Our target is a transposase from Bacteroidales.

Target sequence: MNNSIFNDFVVHFATASITSLVESFNSQVGNRGFTSARAAHDVALIRELIRRGIDVSAVYDGKWISFAKRVVLNNNKLEIAG

Starting nanobody, numbered sequentially along the chain: QVQLVESGGGLVQAGGSLRLSCAASGSTSDVYIMGWYRQAPGKQREVVATSAPLYRPDYADSVKGRFTISRDNDKNTVDLQMNNLKPEDTADYYCRARQAVGYDYDIDYWGQGTQVTVSS

A model of the two together, with the target as the first chain:
């Protein structure tokens, strides 16, 4: 079997609402533990946001992602909430 | 089945540098987290540095600013550049890879270790 949990997240996010994607991002905020499932989830999540043309520059610099603060979506851009 | 092969250990004078390398082979899909650990005589094994895709590397406080972990996903390698080495860095260094099994569980793989000795 050649399927991976990363591919499962990719498929799941491809049909998720934009509201669901933002909620998925915010569910990771403040979580400092690493697990393999989290790593796969977060990679798939940021990839889908980018594929949809969402501006993720507030939380992703092209190399590293930050889950330090919650976000909201405004005008096709993730912005730091509060 | 993931096999980890470490290289780069040895004897170095204090203030010197070493670069450790760890190559992963076998069934490496779903290996997302890799890292370096060390164990000095009489001490518990401790994390030195951890790497995961898209995440800024995490380092033990005792090595911040001196050690740099880097990962090449195309080659399935993780390296540890160790600069300004101190006698306190003397230890067996181990590569670790974590492979996802479903959504709930990781399998850990460890290399056999490579010895780093820092003489004063």
């Amino acid at each position: 079997m050649n399927n991976s949990i990363f591919n499962d997240f990719v498929v799941h996010f491809a049909t998720a609402s934009i509201t669901s994607l933002v909620e998925s991002f915010n569910s990771q905020v403040g979580n400092r533990g690493f697990t393999s499932a989290r790593a796969a989830h977060d990679v798939a999540l940021i990839r889908e946001l980018i594929r949809r043309g969402i501006d993720v520059s507030a939380v992703y610099d092209g190399k590293w992602i930050s889950f330090a603060k919650r976000v909201v979506l405004n005008n096709n851009k993730l912005e730091i909430a509060g | 089945q993931v096999q980890l092969v470490e290289s780069g250990g040895g004897l170095v004078q204090a203030g010197g540098s070493l670069r450790l390398s760890c190559a992963a082979s076998g069934s490496t899909s779903d290996v997302y987290i890799m890292g370096w650990y060390r164990q000095a005589p009489g001490k518990q094994r401790e994390v030195v540095a951890t790497s995961a895709p898209l995440y800024r590397p995490d380092y033990a406080d005792s090595v911040k600013g001196r050690f740099t972990i880097s990962r090449d996903n195309d080659k399935n390698t993780v390296d540890l550049q160790m600069n300004n080495l101190k006698p306190e860095d003397t230890a067996d260094y181990y590569c670790r890879a974590r492979q996802a099994v479903g959504y709930d569980y990781d399998i850990d793989y460890w290399g056999q270790g490579t010895q780093v000795t820092v003489s004063s």

Every structure and every effect on binding here is a computed prediction, presumably a sensible guess, but never measured.

## Trial 1: Thr50Asn, Pro53Gly and Asp106Glu

We begin with Thr50Asn and Pro53Gly in the nanobody's CDR2, plus Asp106Glu in CDR3, and predicted affinity hardly moves. Position 50 has no lasting contact, and position 53 only grazes the target. The longer Glu106 still hydrogen-bonds to target Ser36 and also lies against Thr35, but binder Arg98 loses its bond to the backbone of target Phe34. Perhaps gain and loss cancel. The starting design remains the template, our best design so far.

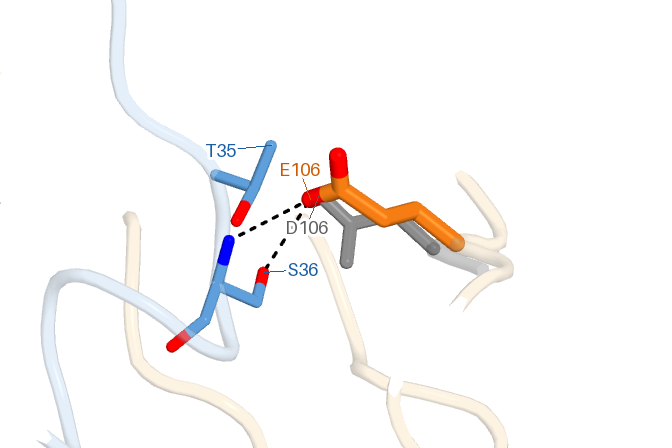
Asp106Glu, with the old side chain gray, the new one orange, and target Thr35 and Ser36 blue. The close-ups each come from a single predicted structure, whose polar contacts are dashed; the text goes by what most predictions agree on, which may be fewer bonds.

## Trial 2: Leu54Phe

Leu54Phe, in CDR2, scores below the template. Leucine nestles among target Val43, Ile46, Tyr60 and Ile65, and shares a backbone hydrogen bond with Ile65. Phenylalanine keeps all of this except the Ile46 contact. Both are hydrophobic, so the difficulty may be the shape of a rigid ring.

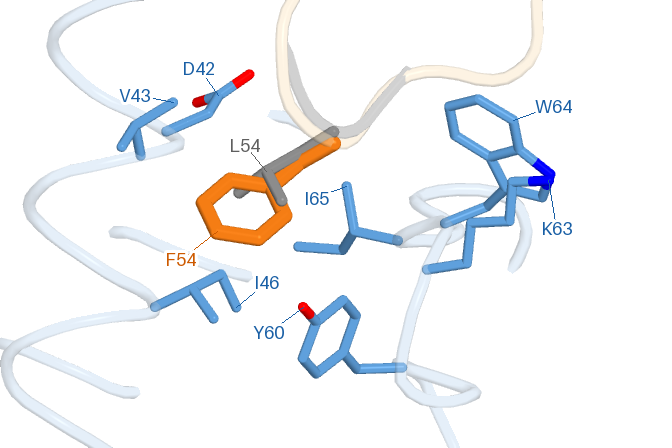
Leu54Phe among target Val43, Ile46, Tyr60 and Ile65.

## Trial 3: Tyr55Ala, Ala100Ile and Gly102Leu

Now take Tyr55Ala in CDR2, with Ala100Ile and Gly102Leu in CDR3. Predicted affinity decreases sharply, and no reliable binding arrangement emerges. In the template, Tyr55 rests against target Phe34, Asp42 and Phe67 and hydrogen-bonds to Arg38 and Asp42, work that alanine could hardly do. The other mutations add bulk near target Ile5, however, and may share the blame.

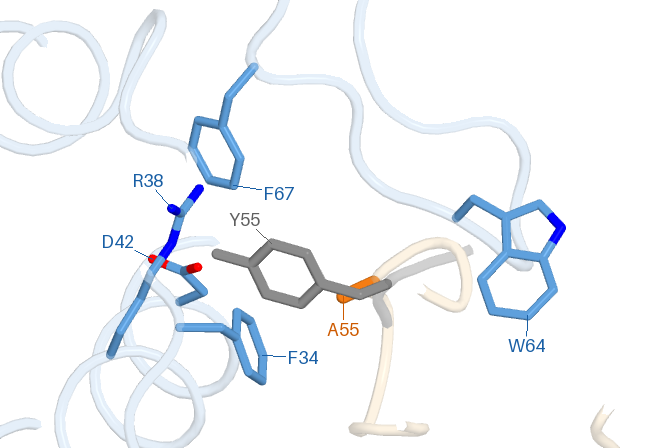
Tyr55Ala beside target Phe34, Arg38, Asp42 and Phe67.

## Trial 4: Pro57Phe

The CDR2 mutation Pro57Phe is predicted to destabilize the complex severely. Proline sits against target Trp64, whereas the mutant cannot be placed with confidence. Proline's compact ring may both suit that tryptophan and hold the loop in shape.

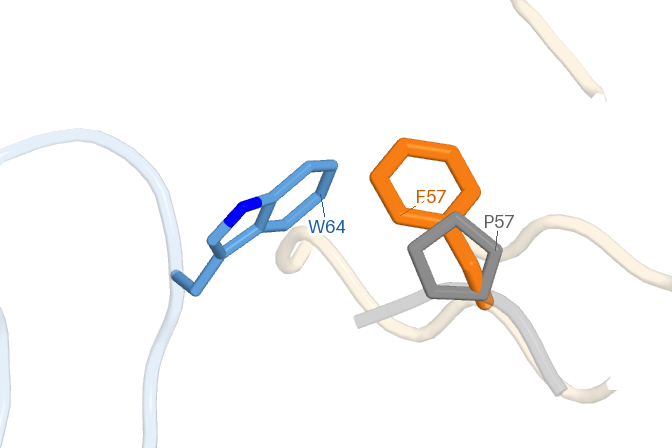
Pro57Phe overlaid on the template's pose, next to target Trp64.

## Trial 5: Asp30Asn and Leu54Phe

Pair Asp30Asn in CDR1 with Leu54Phe, and predicted affinity decreases. Asn30 keeps aspartate's hydrogen bond to the backbone of target Ile5 and adds bonds to Asn3 and Ser4. But Phe54 again misses target Ile46, and among other shifts, binder Asp106 loses its bond to target Ser36. The added bonds apparently cannot rescue the phenylalanine.

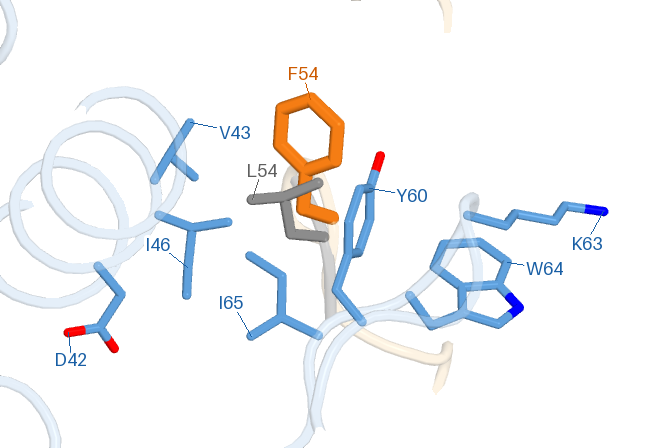
Leu54Phe with target Val43, Ile46, Tyr60 and Ile65 around it.

## Trial 6: Ile33Leu, Pro57Tyr and Ala100Leu

With one mutation in each CDR, Ile33Leu, Pro57Tyr and Ala100Leu, the design scores far below the template. Its placement is too uncertain to read new contacts. Originally, Ile33 lies along target Phe34, Thr35 and Ser36, Pro57 meets Trp64, and Ala100 brushes Ile5 and Ser36. Given Pro57Phe, we might suspect the aromatic ring at 57, though it is not isolated here.

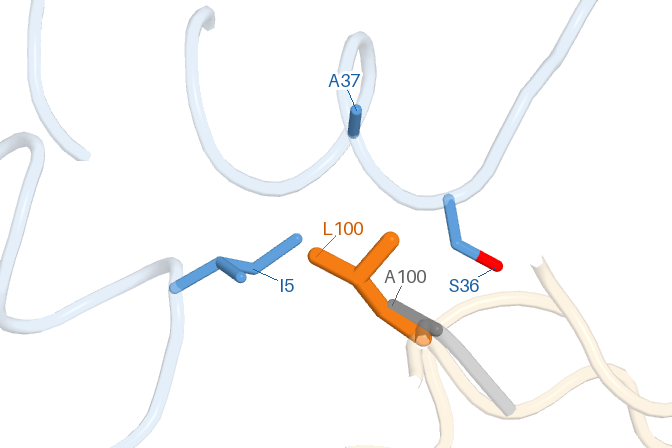
Ala100Leu overlaid on the template's pose, near target Ile5, Ser36 and Ala37.

## Trial 7: Leu54Trp

Back in CDR2, Leu54Trp brings a large decrease in predicted affinity. Leucine's fit among target Val43, Ile46, Tyr60 and Ile65 gives way to an uncertain complex. Tryptophan fares worse than the smaller phenylalanine, suggesting that room here is limited.

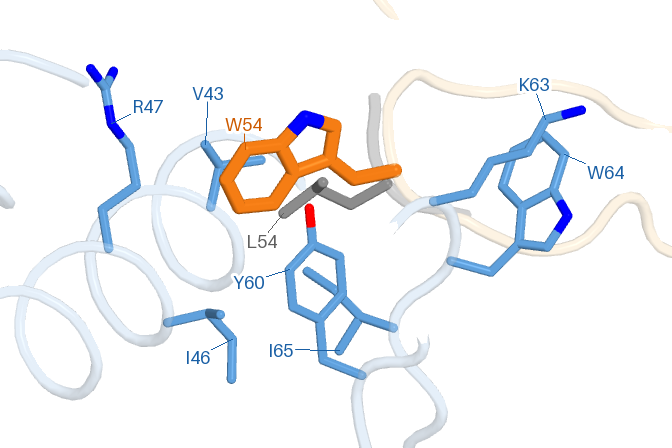
Leu54Trp amid target Val43, Ile46, Arg47, Tyr60 and Ile65.

## Trial 8: Tyr32Pro and Leu54His

Tyr32Pro in CDR1 and Leu54His in CDR2 are together predicted to destabilize the complex greatly, leaving no dependable pose. Proline removes a ring that covers target Phe6, Ser36 and Ala40, and may bend the loop. Histidine brings a polar ring to leucine's hydrophobic patch. Either could be costly.

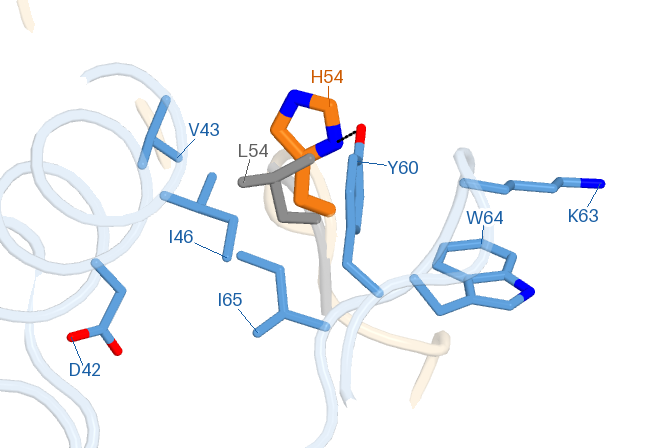
Leu54His near target Val43, Ile46, Tyr60 and Ile65.

## Trial 9: Arg98Gln

With Arg98Gln, in CDR3, predicted affinity increases. Arginine's hydrogen bond to the backbone of target Phe34 disappears, as does binder Asp106's bond to target Ser36. Instead, the backbones of binder Gln98, Tyr32 and Ile33 all bond to Ser36, and binder Asp30 gains a bond to the backbone of target Phe6. The shorter, neutral side chain may let the loops settle around that serine. This becomes the template.

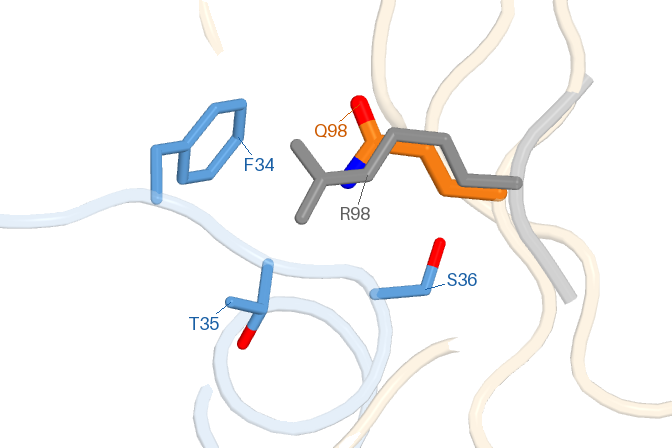
Arg98Gln beside target Phe34, Thr35 and Ser36.

## Trial 10: Asp30Asn, Gln98Arg and Tyr105Asp

Asp30Asn in CDR1, combined with Gln98Arg and Tyr105Asp in CDR3, scores below the template. Asn30 bonds to target Asn3 and Ser4 again, while position 105 loses its faint contact with Ala37. Arg98 regains target Phe34, but the backbones of binder Tyr32 and Ile33 let go of Ser36. That partial reversal plausibly explains the decline, and we keep Gln98.

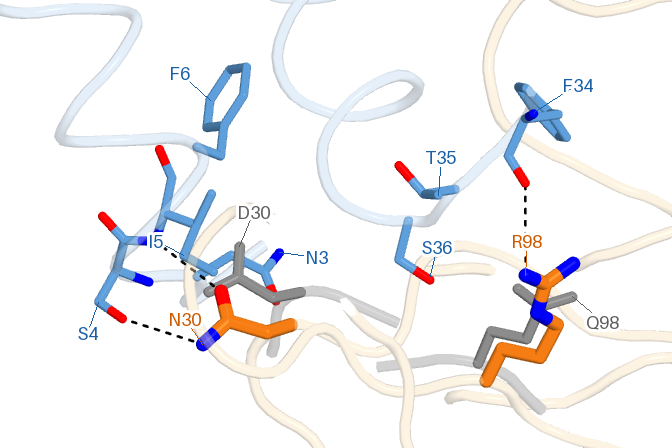
Asp30Asn and Gln98Arg, with target Asn3 through Phe6 and Phe34 through Ser36.

## Trial 11: Tyr32Trp and Tyr55Phe

Tyr32Trp in CDR1 and Tyr55Phe in CDR2 are together predicted to stabilize the complex greatly. Trp32 retains tyrosine's contacts with target Phe6, Ser36, Ala39 and Ala40, and extends to Val43. Phe55 gives up the hydrogen bond to target Asp42 but now lies against it, Ala39 and Val43, as well as Phe34 and Phe67. Broader nonpolar coverage of this helix probably helps, though we cannot divide the credit. Both mutations enter the template.

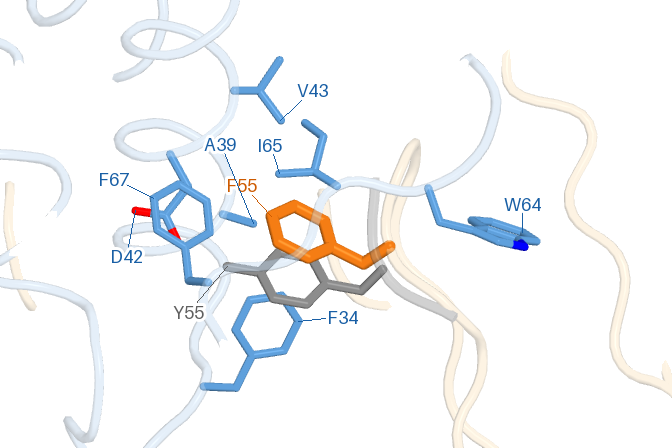
Tyr55Phe among target Phe34, Ala39, Asp42, Val43 and Phe67.

## Trial 12: Asp104Tyr

Asp104Tyr, in CDR3, leaves predicted affinity essentially unchanged. Either residue only skims target Ala37, so the ring seems to find little to hold. The template keeps Asp104.

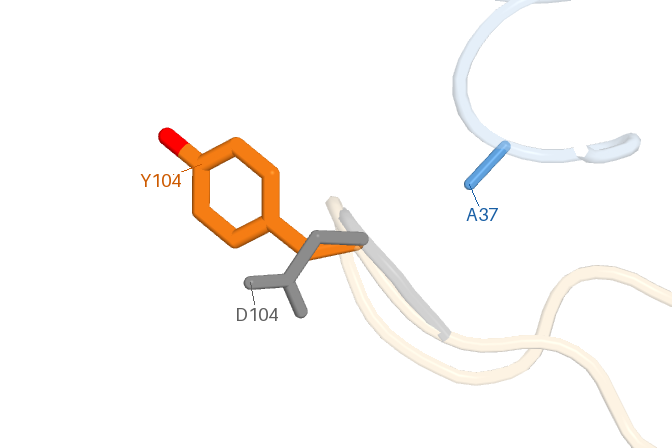
Asp104Tyr near target Ala37.

## Trial 13: Phe55Lys and Tyr103Gln

When Phe55Lys in CDR2 joins Tyr103Gln in CDR3, predicted affinity decreases steeply. We have no trustworthy pose, so we reason from the template. Lysine would put a charge in a largely hydrophobic site, despite nearby target Asp42. Glutamine removes a ring that contacts target Ile5, Asp8 and Phe9. Both may contribute.

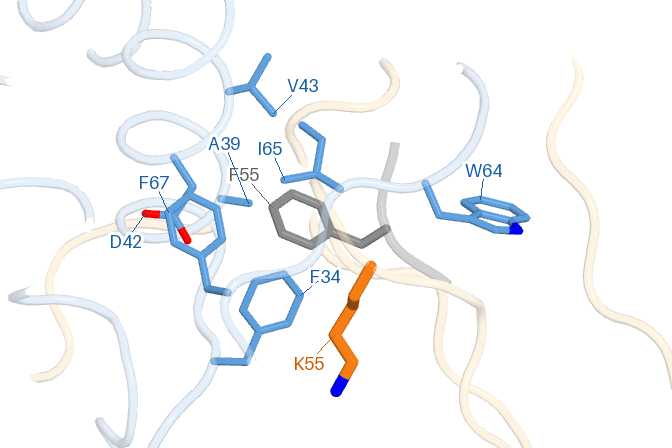
Phe55Lys overlaid on the template's pose, among target Phe34, Ala39, Asp42, Val43 and Phe67.

## Trial 14: Trp32Tyr and Arg56Lys

The design carrying Trp32Tyr in CDR1 and Arg56Lys in CDR2 scores far below the template. Lys56 leans on target Trp64 as arginine does, but binder positions 32 and 55 both lose target Val43, and CDR3 loses contacts with Ile5 and Thr35. This hints that the larger ring at 32 matters, without clearing the lysine.

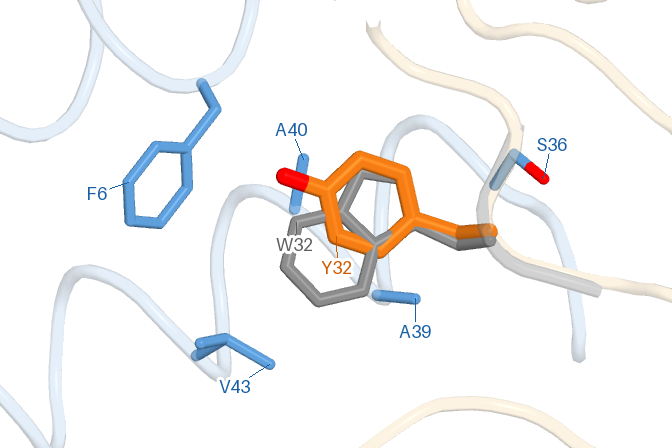
Trp32Tyr with target Phe6, Ser36, Ala39, Ala40 and Val43.

## Trial 15: Tyr103Arg

On its own, Tyr103Arg in CDR3 scores about level with the template. Tyrosine touches target Ile5, Asp8 and Phe9 and hydrogen-bonds to Asp8, while arginine keeps only Phe9. The contacts do not explain why this costs so little. The template stays as it is.

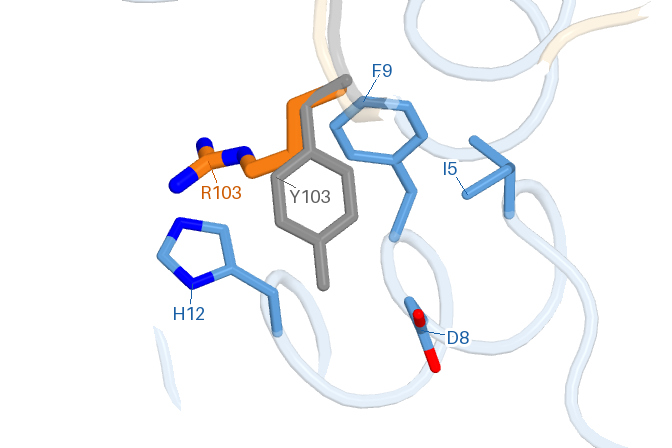
Tyr103Arg beside target Ile5, Asp8, Phe9 and His12.

## Trial 16: Pro53Ile, Leu54Met and Tyr103Arg

Combine Pro53Ile and Leu54Met in CDR2 with Tyr103Arg, and predicted affinity increases. Ile53, like proline, only grazes target Val43. Flexible Met54 keeps Val43 and the backbone bond to target Ile65, while trading its packing against Ile65 for Tyr60. Arg103 now forms a salt bridge with target Asp8 and rests against Phe9 and His12. Since arginine alone changes little, the gain seems to need one or both CDR2 mutations. All three are kept.

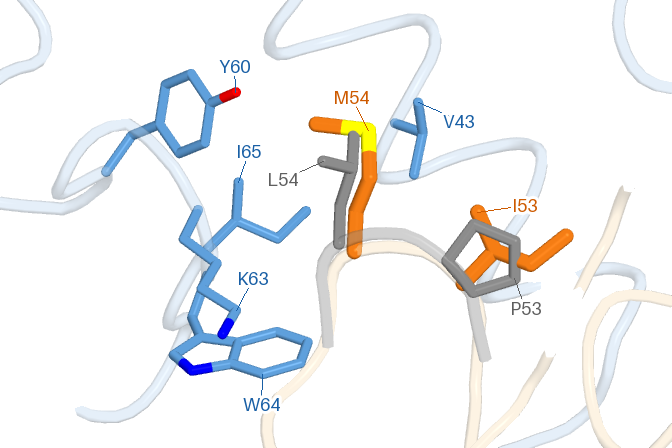
Leu54Met and Pro53Ile near target Val43, Tyr60 and Ile65.

## What this target wants

That brings us to the best design overall, which carries Tyr32Trp, Pro53Ile, Leu54Met, Tyr55Phe, Arg98Gln and Tyr103Arg. Its interface is confidently modelled, and its predicted affinity is far above that of the starting design.

Final sequence: QVQLVESGGGLVQAGGSLRLSCAASGSTSDVWIMGWYRQAPGKQREVVATSAIMFRPDYADSVKGRFTISRDNDKNTVDLQMNNLKPEDTADYYCRAQQAVGRDYDIDYWGQGTQVTVSS

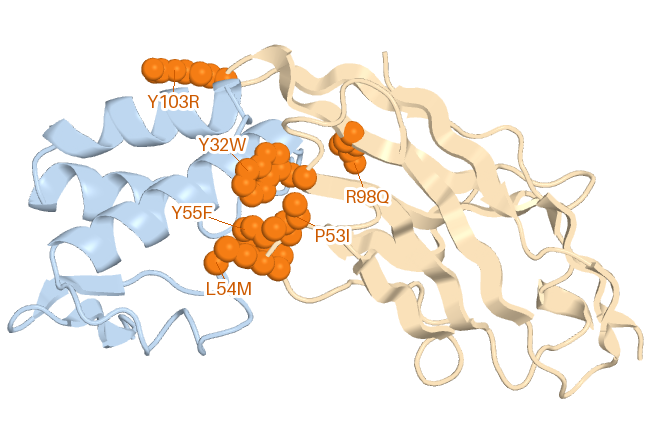
The whole final complex, with the target pale blue, the binder pale orange and the side chains that differ from the start as orange spheres.

The predictions favor hydrophobic coverage around target Ala39 and Val43: a large aromatic at binder position 32, a nonpolar ring at 55, and leucine or methionine at 54. Beside these, binder Ile33 covers target Phe34, and binder Arg56 and Pro57 meet target Trp64, with Arg56 also pairing with Asp61.

For the polar contacts, they favor glutamine at 98, with the backbones of 32, 33 and 98 bonding to target Ser36. Binder Asp30 and Asp106 hold stretches of target backbone, and position 103 accepts tyrosine or arginine opposite target Asp8 and Phe9.

They disfavor bulky rings at 54, an aromatic in place of Pro57, and arginine at 98. Less certainly, because these mutations appear only in combinations, they also argue against proline at 32 and a tiny or charged side chain at 55.